# A helical minibinder for a bacterial mobilisation domain

The target is a bacterial mobilisation domain-containing protein from Gammaproteobacteria.

Target sequence: MENQKQILTRHEFMLSPDHQERLDAMVKDHPTINTRVGMIRALLDSKPIEQTTVVRLDQEHVNQIARLGNLLNQYARLAYTYASTGEPIAATVLHEKIDRANRLLSEILKEVRGDAA

Starting binder: MSRRERLEEIVRGLEEFVRKFRRLLRLAEELERDARRAGMSEEAIRAAEEIQRITREIIRFLERAIREIRRELA

In silico complex, binder last:
């Protein structure tokens, strides 16, 4: 909790009847927040509106991560081509490693794009 | 949530990304070794090497971002 006196600014805005009803229900159900403005402040501060727990990378880094996926697919195609030409590879182990890398990369992309919610 | 608490949560998220990218880096190193041992094409070896290069660049970027935020939190 901050120790400083805050300077507050007044704002006026309109809510639809549905939004007003939801806000009032949230206030009624809350054990310690008993005003509309208090609830609005709590919502802006955080939870239950999930906001910003996700790392946001710029588009350039998202593109680099997508390139990793393309390169992994290229590797996989070359590995399976090698297996199909009669060159023995430990296919089960190689497949497992490629799958683990794919799952990890998919997980990362989902988090970077904010799809984890 | 205060600005400090938000920044701390961002740092935790960045650290989790670094851990995941380091796991990916280890897997890519294994893929390169497997390609060399199996005698796979030079193209396959280069793909595994390029995965490692890009992953290291991303890790360095993330670690720099973590340092910047922690400096602000100090």
């Amino acid at each position: 909790m901050e120790n400083q006196k805050q300077i507050l600014t007044r704002h006026e805005f309109m809510l639809s009847p549905d939004h007003q009803e939801r806000l009032d229900a949230m206030v009624k159900d809350h054990p310690t927040i008993n005003t509309r403005v208090g609830m609005i402040r709590a919502l802006l501060d955080s939870k239950p509106i999930e906001q910003t727990t996700v790392v946001r990378l710029d588009q350039e880094h998202v593109n680099q991560i997508a390139r990793l996926g393309n390169l992994l697919n290229q590797y996989a195609r070359l590995a399976y081509t090698y297996a199909s030409t009669g060159e023995p590879i430990a296919a089960t182990v190689l497949h497992e490693k490629i799958d683990r890398a794919n799952r990890l990369l998919s997980e990362i992309l989902k988090e970077v794009r904010g799809d984890a919610a | 949530m205060s600005r400090r608490e938000r920044l701390e949560e961002i740092v935790r998220g960045l650290e989790e990304f670094v851990r995941k990218f380091r796991r990916l880096l280890r897997l890519a190193e294994e893929l390169e070794r497997d390609a060399r041992r199996a005698g796979m094409s030079e193209e396959a070896i280069r793909a595994a090497e390029e995965i490692q290069r890009i992953t290291r660049e991303i890790i360095r970027f993330l670690e720099r971002a973590i340092r910047e935020i922690r400096r602000e939190l100090a």

All structures and outcomes here are model predictions, and none is an experimental result.

## Along the two binder helices

Trial 1 makes the binder mutations Ala47Lys and Ile54Leu, and the modelled interaction is essentially unchanged. Lys47 hydrogen-bonds to target Gln74, while binder Glu43 loses its bond to that residue. Leu54 keeps isoleucine's packing against target Arg67 and Leu68 but lets go of Gln64. Gains and losses may cancel, and the starting design remains the parent sequence.

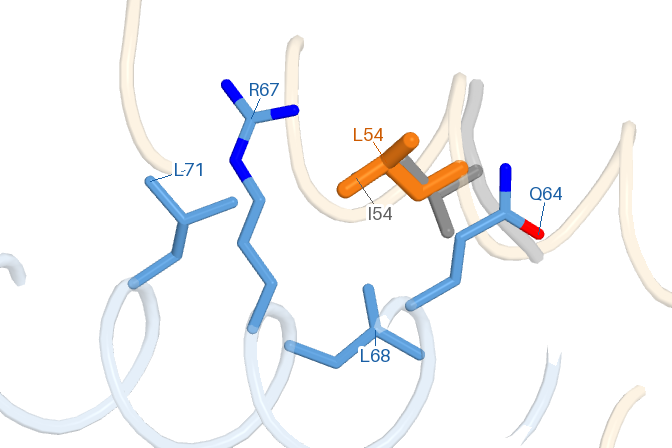
Ile54Leu near target Gln64, Arg67 and Leu68, with the old side chain gray, the new one orange and target residues blue. Each close-up shows one of several predicted models, with close polar atoms joined by dashes; the discussion ignores those that don't recur across predictions.

With Lys20Ile, Leu24Pro and Ala44Ile, trial 2 is predicted to bind far more weakly and is discarded. No reliable pose emerges. Isoleucine cannot reproduce Lys20's salt bridges to target Glu107 and Glu111, and proline may distort the first helix where Leu24 meets target Ala101. Added bulk at 44, beside target Tyr75 and Leu78, could also contribute.

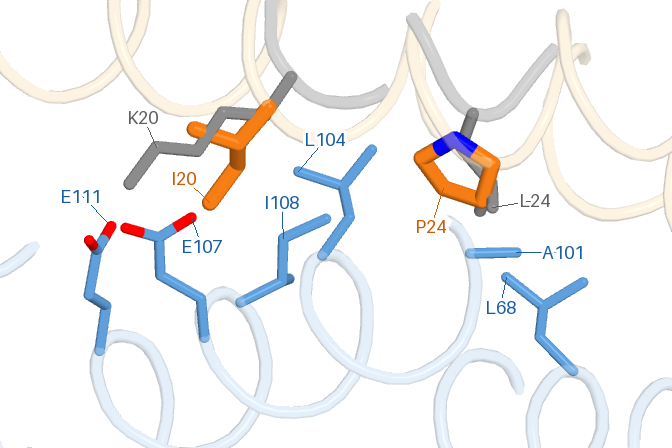
Lys20Ile and Leu24Pro laid onto the parent pose, near target Ala101, Glu107 and Glu111.

Trial 3, Ala35Leu with Phe61Gln, is far inferior by the score and is dropped. Its placement on the target is uncertain. Leucine may crowd target Tyr75, which Ala35 touches, while glutamine removes the aromatic ring resting against target His61.

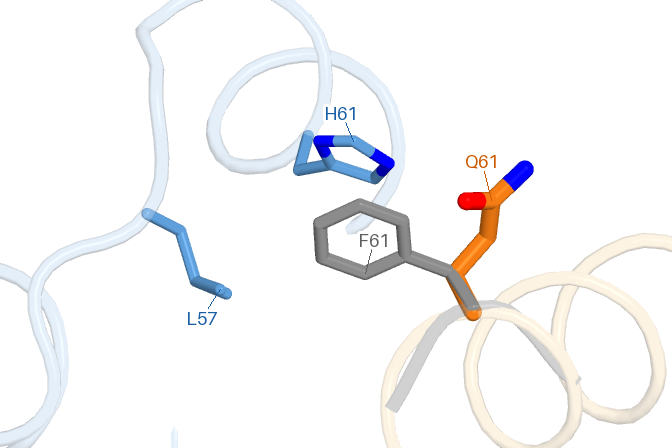
Phe61Gln laid onto the parent pose, beside target Leu57 and His61.

Ala44Gln and Ile54Lys make the modelled interaction much weaker in trial 4, so neither is kept. The binder docks differently: position 44 leaves target Tyr75 and Leu78 for Arg56, and position 54 moves to target Val62 and Ile65. Lysine plausibly suits the original site poorly, as it would bring a positive charge beside target Arg67 and nonpolar Leu68.

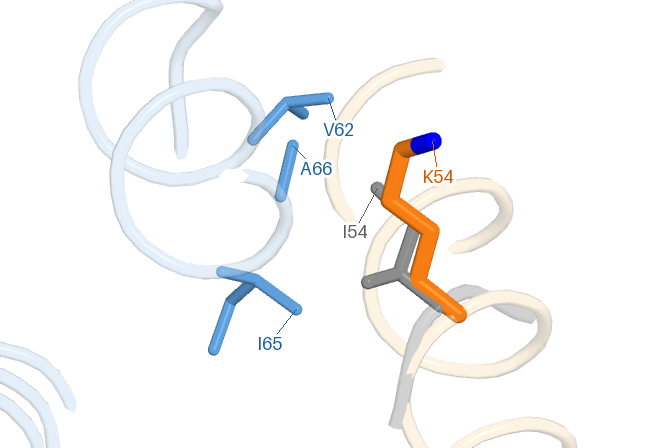
Ile54Lys near target Val62 and Ile65, with the old binder laid onto the new pose.

Trial 5 pairs Arg6Met with Leu31Ile and is predicted to bind much more weakly; the parent sequence stands. The model finds no dependable docking. Arg6 has no steady target contact, whereas Leu31 lies against target Tyr75 and Lys97. Isoleucine branches closer to the backbone and may fit badly there, though the mutations are not tested separately.

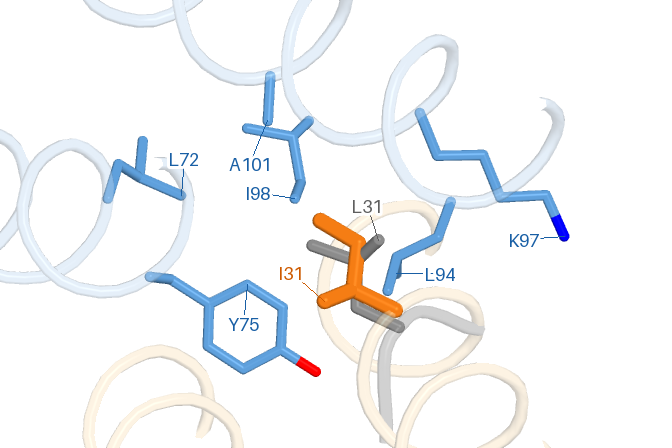
Leu31Ile among target Tyr75, Leu94, Lys97 and Ile98.

## The connecting loop and neighbouring helical faces

Met40Ala with Ala44Arg, in trial 6, is inferior by the score and is set aside. Met40, in the binder's loop, covers target Tyr75, Ala79 and Tyr82, but alanine makes no lasting contact. The pose changes, leaving Arg44 near the like charge of target Arg56. Lost nonpolar packing and a bulky residue at 44 are both plausible causes.

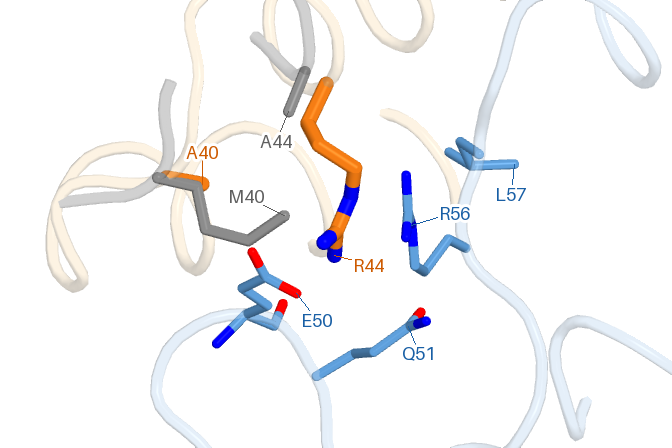
Ala44Arg and Met40Ala near target Arg56 and Leu57, with the old binder laid onto the new pose.

In trial 7, Leu27Glu and Ile54Ala weaken the modelled interaction greatly and are rejected. The binder shifts, and position 27 trades packing on target Arg100 and Ala101 for contact with Val112 and a salt bridge to Arg113. Ala54 only grazes target Ile65, and binder Lys20 loses its bridge to target Glu107. The new charge pair seems poor compensation for two hydrophobic side chains.

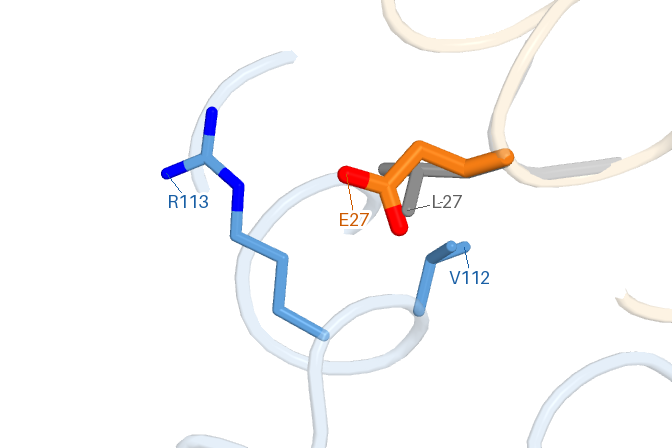
Leu27Glu near target Val112 and Arg113, with the old binder laid onto the new pose.

Trial 8 introduces Glu30Trp, Ser41Leu and Ile51Trp, is predicted to bind far more weakly, and goes no further. Its pose is unresolved. Ile51 sits against target Leu68, Leu71 and Leu72, where tryptophan may be too large. Glu30's salt bridge to target Lys97 is also removed, while Ser41 has little contact to lose.

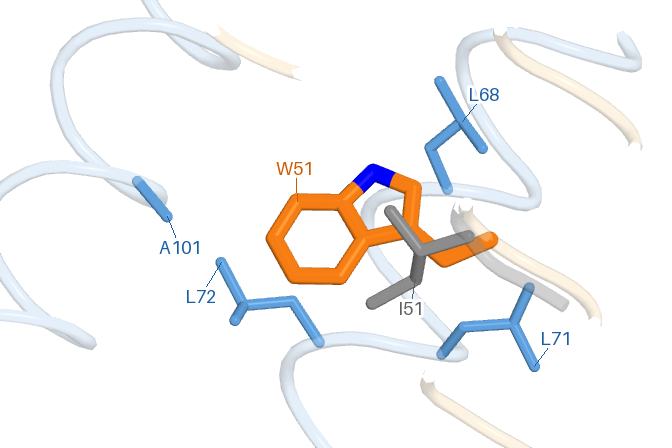
Ile51Trp against target Leu68, Leu71 and Leu72.

Leu27Phe plus Glu30Gly leaves trial 9 far inferior by the score, and both are discarded. No trustworthy complex forms in the model. Glycine cannot pair with target Lys97 and tends to destabilise helices, while phenylalanine may suit target Arg100 and Ala101 less well than leucine.

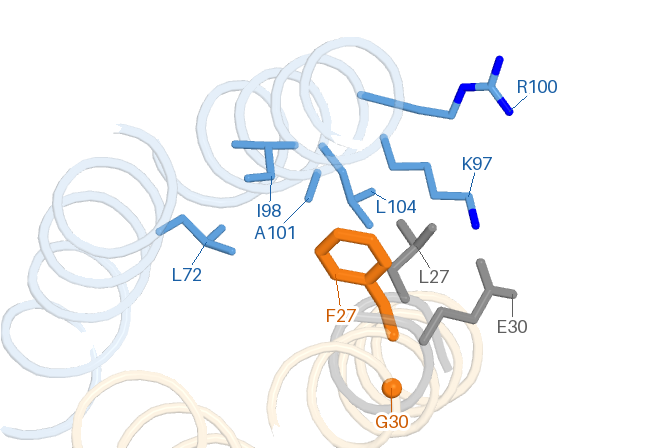
Leu27Phe and Glu30Gly near target Lys97, Arg100 and Ala101.

## Around target Tyr75 and Glu111

With Ala35Ser and Ala47Ile in trial 10, the modelled interaction gets stronger, and this variant becomes the parent sequence. Serine stays small but adds a hydrogen bond to target Tyr75. Ile47 packs against target Leu71, Gln74 and Tyr75, which alanine scarcely reaches, and binder Met40 gains target Leu78 and Leu94. Either mutation could account for the gain, which comes despite binder Glu43 losing its bond to target Gln74.

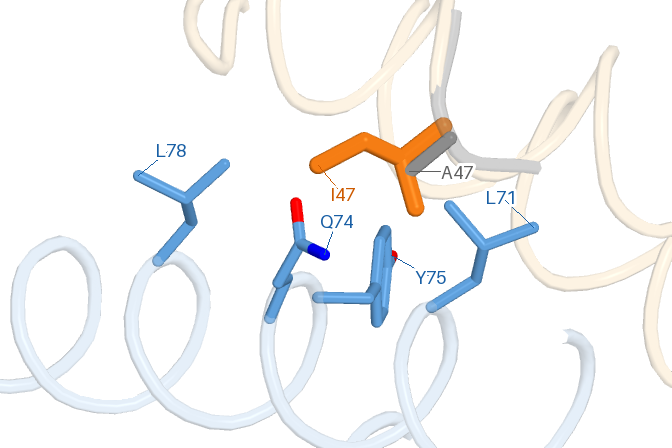
Ala47Ile beside target Leu71, Gln74 and Tyr75.

Trial 11 adds Glu16Arg and Phe17Leu and is predicted to bind more tightly, so both are carried forward. Glu16 lies near the like charge of target Glu111, and arginine turns that likely repulsion into a salt bridge. Leu17 retains target Glu111 and Val112 while exchanging Val55 for Ile108. The charge reversal is an appealing explanation, but its share is not isolated.

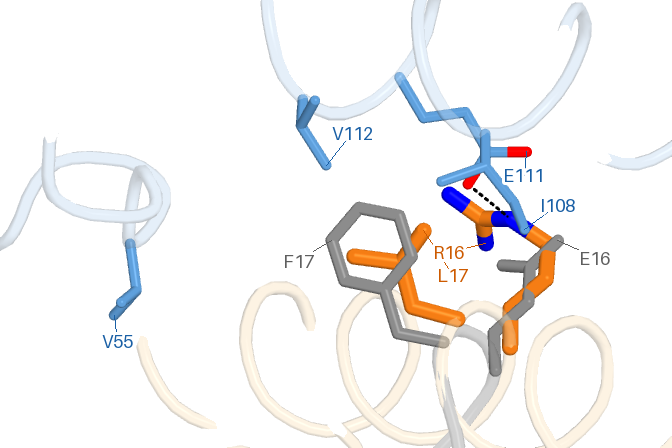
Phe17Leu and Glu16Arg near target Ile108, Glu111 and Val112.

Ile54Met and Ile69Pro, in trial 12, are level with the parent sequence by the score and are not adopted. Methionine preserves packing on target Gln64, Arg67 and Leu68, suggesting that this site accepts several sizeable nonpolar residues. Position 69 has no steady target contact either way, and lying near the binder's end may help it tolerate proline.

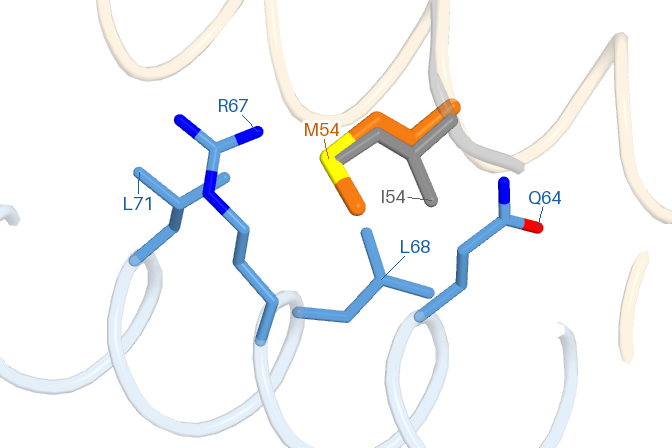
Ile54Met beside target Gln64, Arg67 and Leu68.

Trial 13 tries Glu30Leu with Ser35Thr, and predicted binding hardly changes, so the parent sequence stays. Threonine keeps the hydrogen bond to target Tyr75. Leu30 still lies against target Lys97 without the salt bridge, so that bridge appears dispensable, perhaps because binder Asp34 also pairs with this lysine.

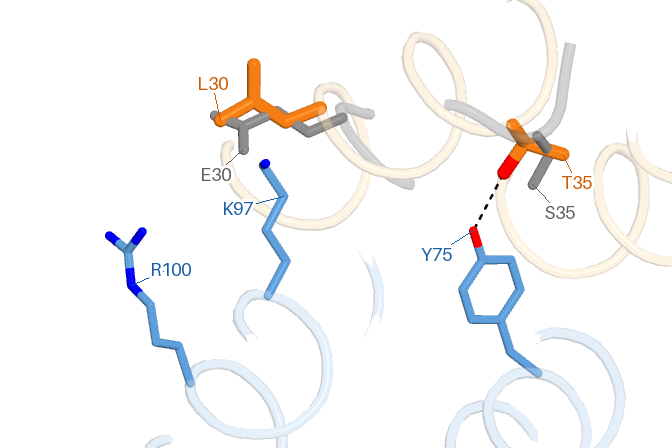
Glu30Leu and Ser35Thr near target Tyr75 and Lys97.

## The target strand and the interface edges

Trial 14 combines Leu14Arg, Ala48Leu and Ile58Leu and is superior by the score, becoming the new parent sequence. Leu14 has no steady contact by this stage, but arginine reaches the target strand, lying on Val55 and hydrogen-bonding to the Arg56 backbone. Leu48 packs on target Tyr75, which alanine only brushes. Leu58 adds target His61 and Ile65 to the existing Gln64 contact. All three extend the interface, so each may help.

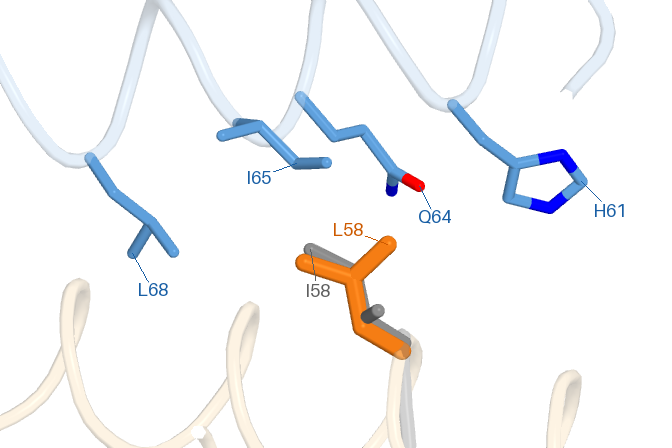
Ile58Leu among target His61, Gln64 and Ile65.

The modelled interaction becomes much weaker with Arg14Val, Leu27Phe and Met40Arg in trial 15, and none is retained. Val14 keeps target Val55 but loses the backbone hydrogen bond. Arg40 holds target Tyr82 but gives up Leu78 and Ala79, a nonpolar patch probably ill suited to a charge. Phe27 touches the same residues as leucine, so its contacts reveal no penalty.

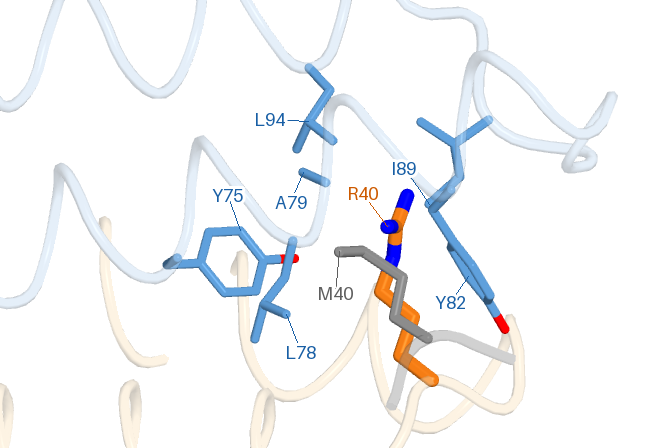
Met40Arg near target Leu78, Ala79 and Tyr82.

Trial 16, Asp34Glu with Ala38Met, is predicted to bind about as tightly as the parent sequence, which is kept. Position 34 swaps its salt bridge with target Lys97 for contact with Val93. Met38 maintains packing and a backbone hydrogen bond with target Tyr82, and adds Ala90 and Leu94. The extra packing may simply offset the lost bridge.

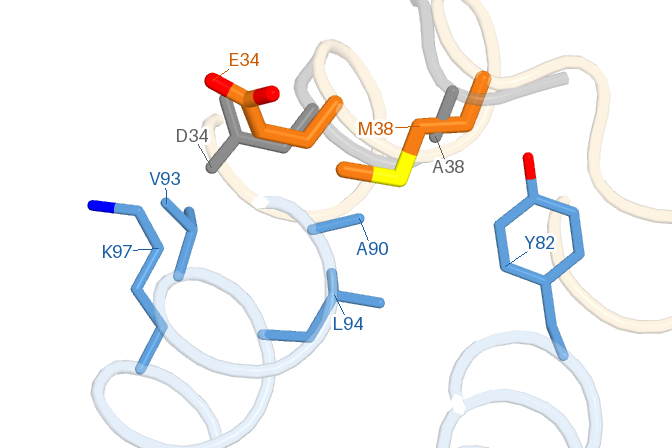
Ala38Met and Asp34Glu near target Tyr82, Val93, Leu94 and Lys97.

In trial 17, Asp34Glu, Ser41Val and Ile47Pro leave the modelled interaction about the same and are not taken up. Glu34 again moves from target Lys97 to Val93, and position 41 remains marginal. Pro47 preserves packing on target Leu71, Gln74 and Tyr75. Proline may be tolerated because it falls early in the second helix.

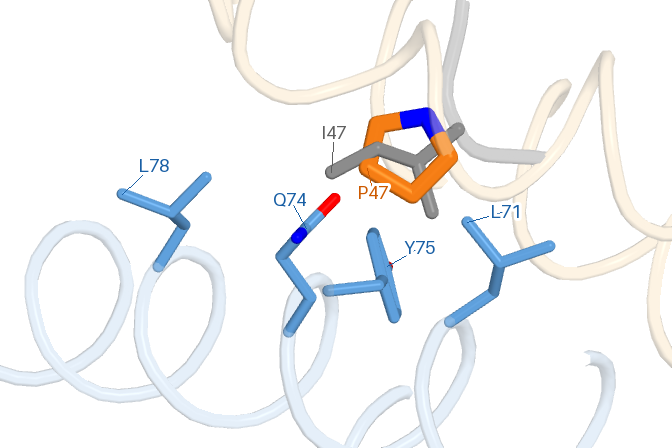
Ile47Pro beside target Leu71, Gln74 and Tyr75.

## The whole interface

The best design comes from trial 14 and carries Leu14Arg, Glu16Arg, Phe17Leu, Ala35Ser, Ala47Ile, Ala48Leu and Ile58Leu. It is predicted to bind far more tightly than the starting design, with a confidently modelled interface.

Final binder: MSRRERLEEIVRGRERLVRKFRRLLRLAEELERDSRRAGMSEEAIRILEEIQRITRELIRFLERAIREIRRELA

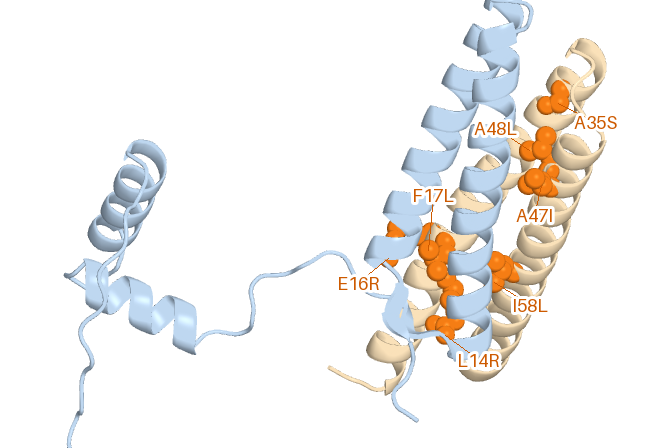
The final complex, with the target pale blue, the binder pale orange and side chains that differ from the start as orange spheres.

The predictions favor a long nonpolar face of mostly medium-sized side chains. On the first helix, binder Leu17, Phe21, Leu24, Leu27 and Leu31 cover the target from Val112 and Ile108 to Ala101 and Tyr75. On the second, binder Ile47, Leu48, Ile51, Ile54, Leu58 and Phe61 run from target Tyr75 past Leu71 and Leu68 to His61. Between them, binder Met40 covers target Leu78, Ala79 and Tyr82. Binder position 54 also accepts leucine or methionine.

The favored polar residues have specific partners: binder Arg16 and Lys20 at the acidic patch of target Glu107 and Glu111, binder Arg14 at the strand backbone, and a small hydroxyl at binder position 35 for target Tyr75. Either salt bridge to target Lys97 seems individually expendable.

Because mutations come in groups, the cautions are inferences. The predictions argue against enlarging binder Ala44, putting leucine at 35 or tryptophan at 51, shrinking or charging 40 and 54, replacing Leu27 or Leu31, and placing proline or glycine within the first helix's binding face.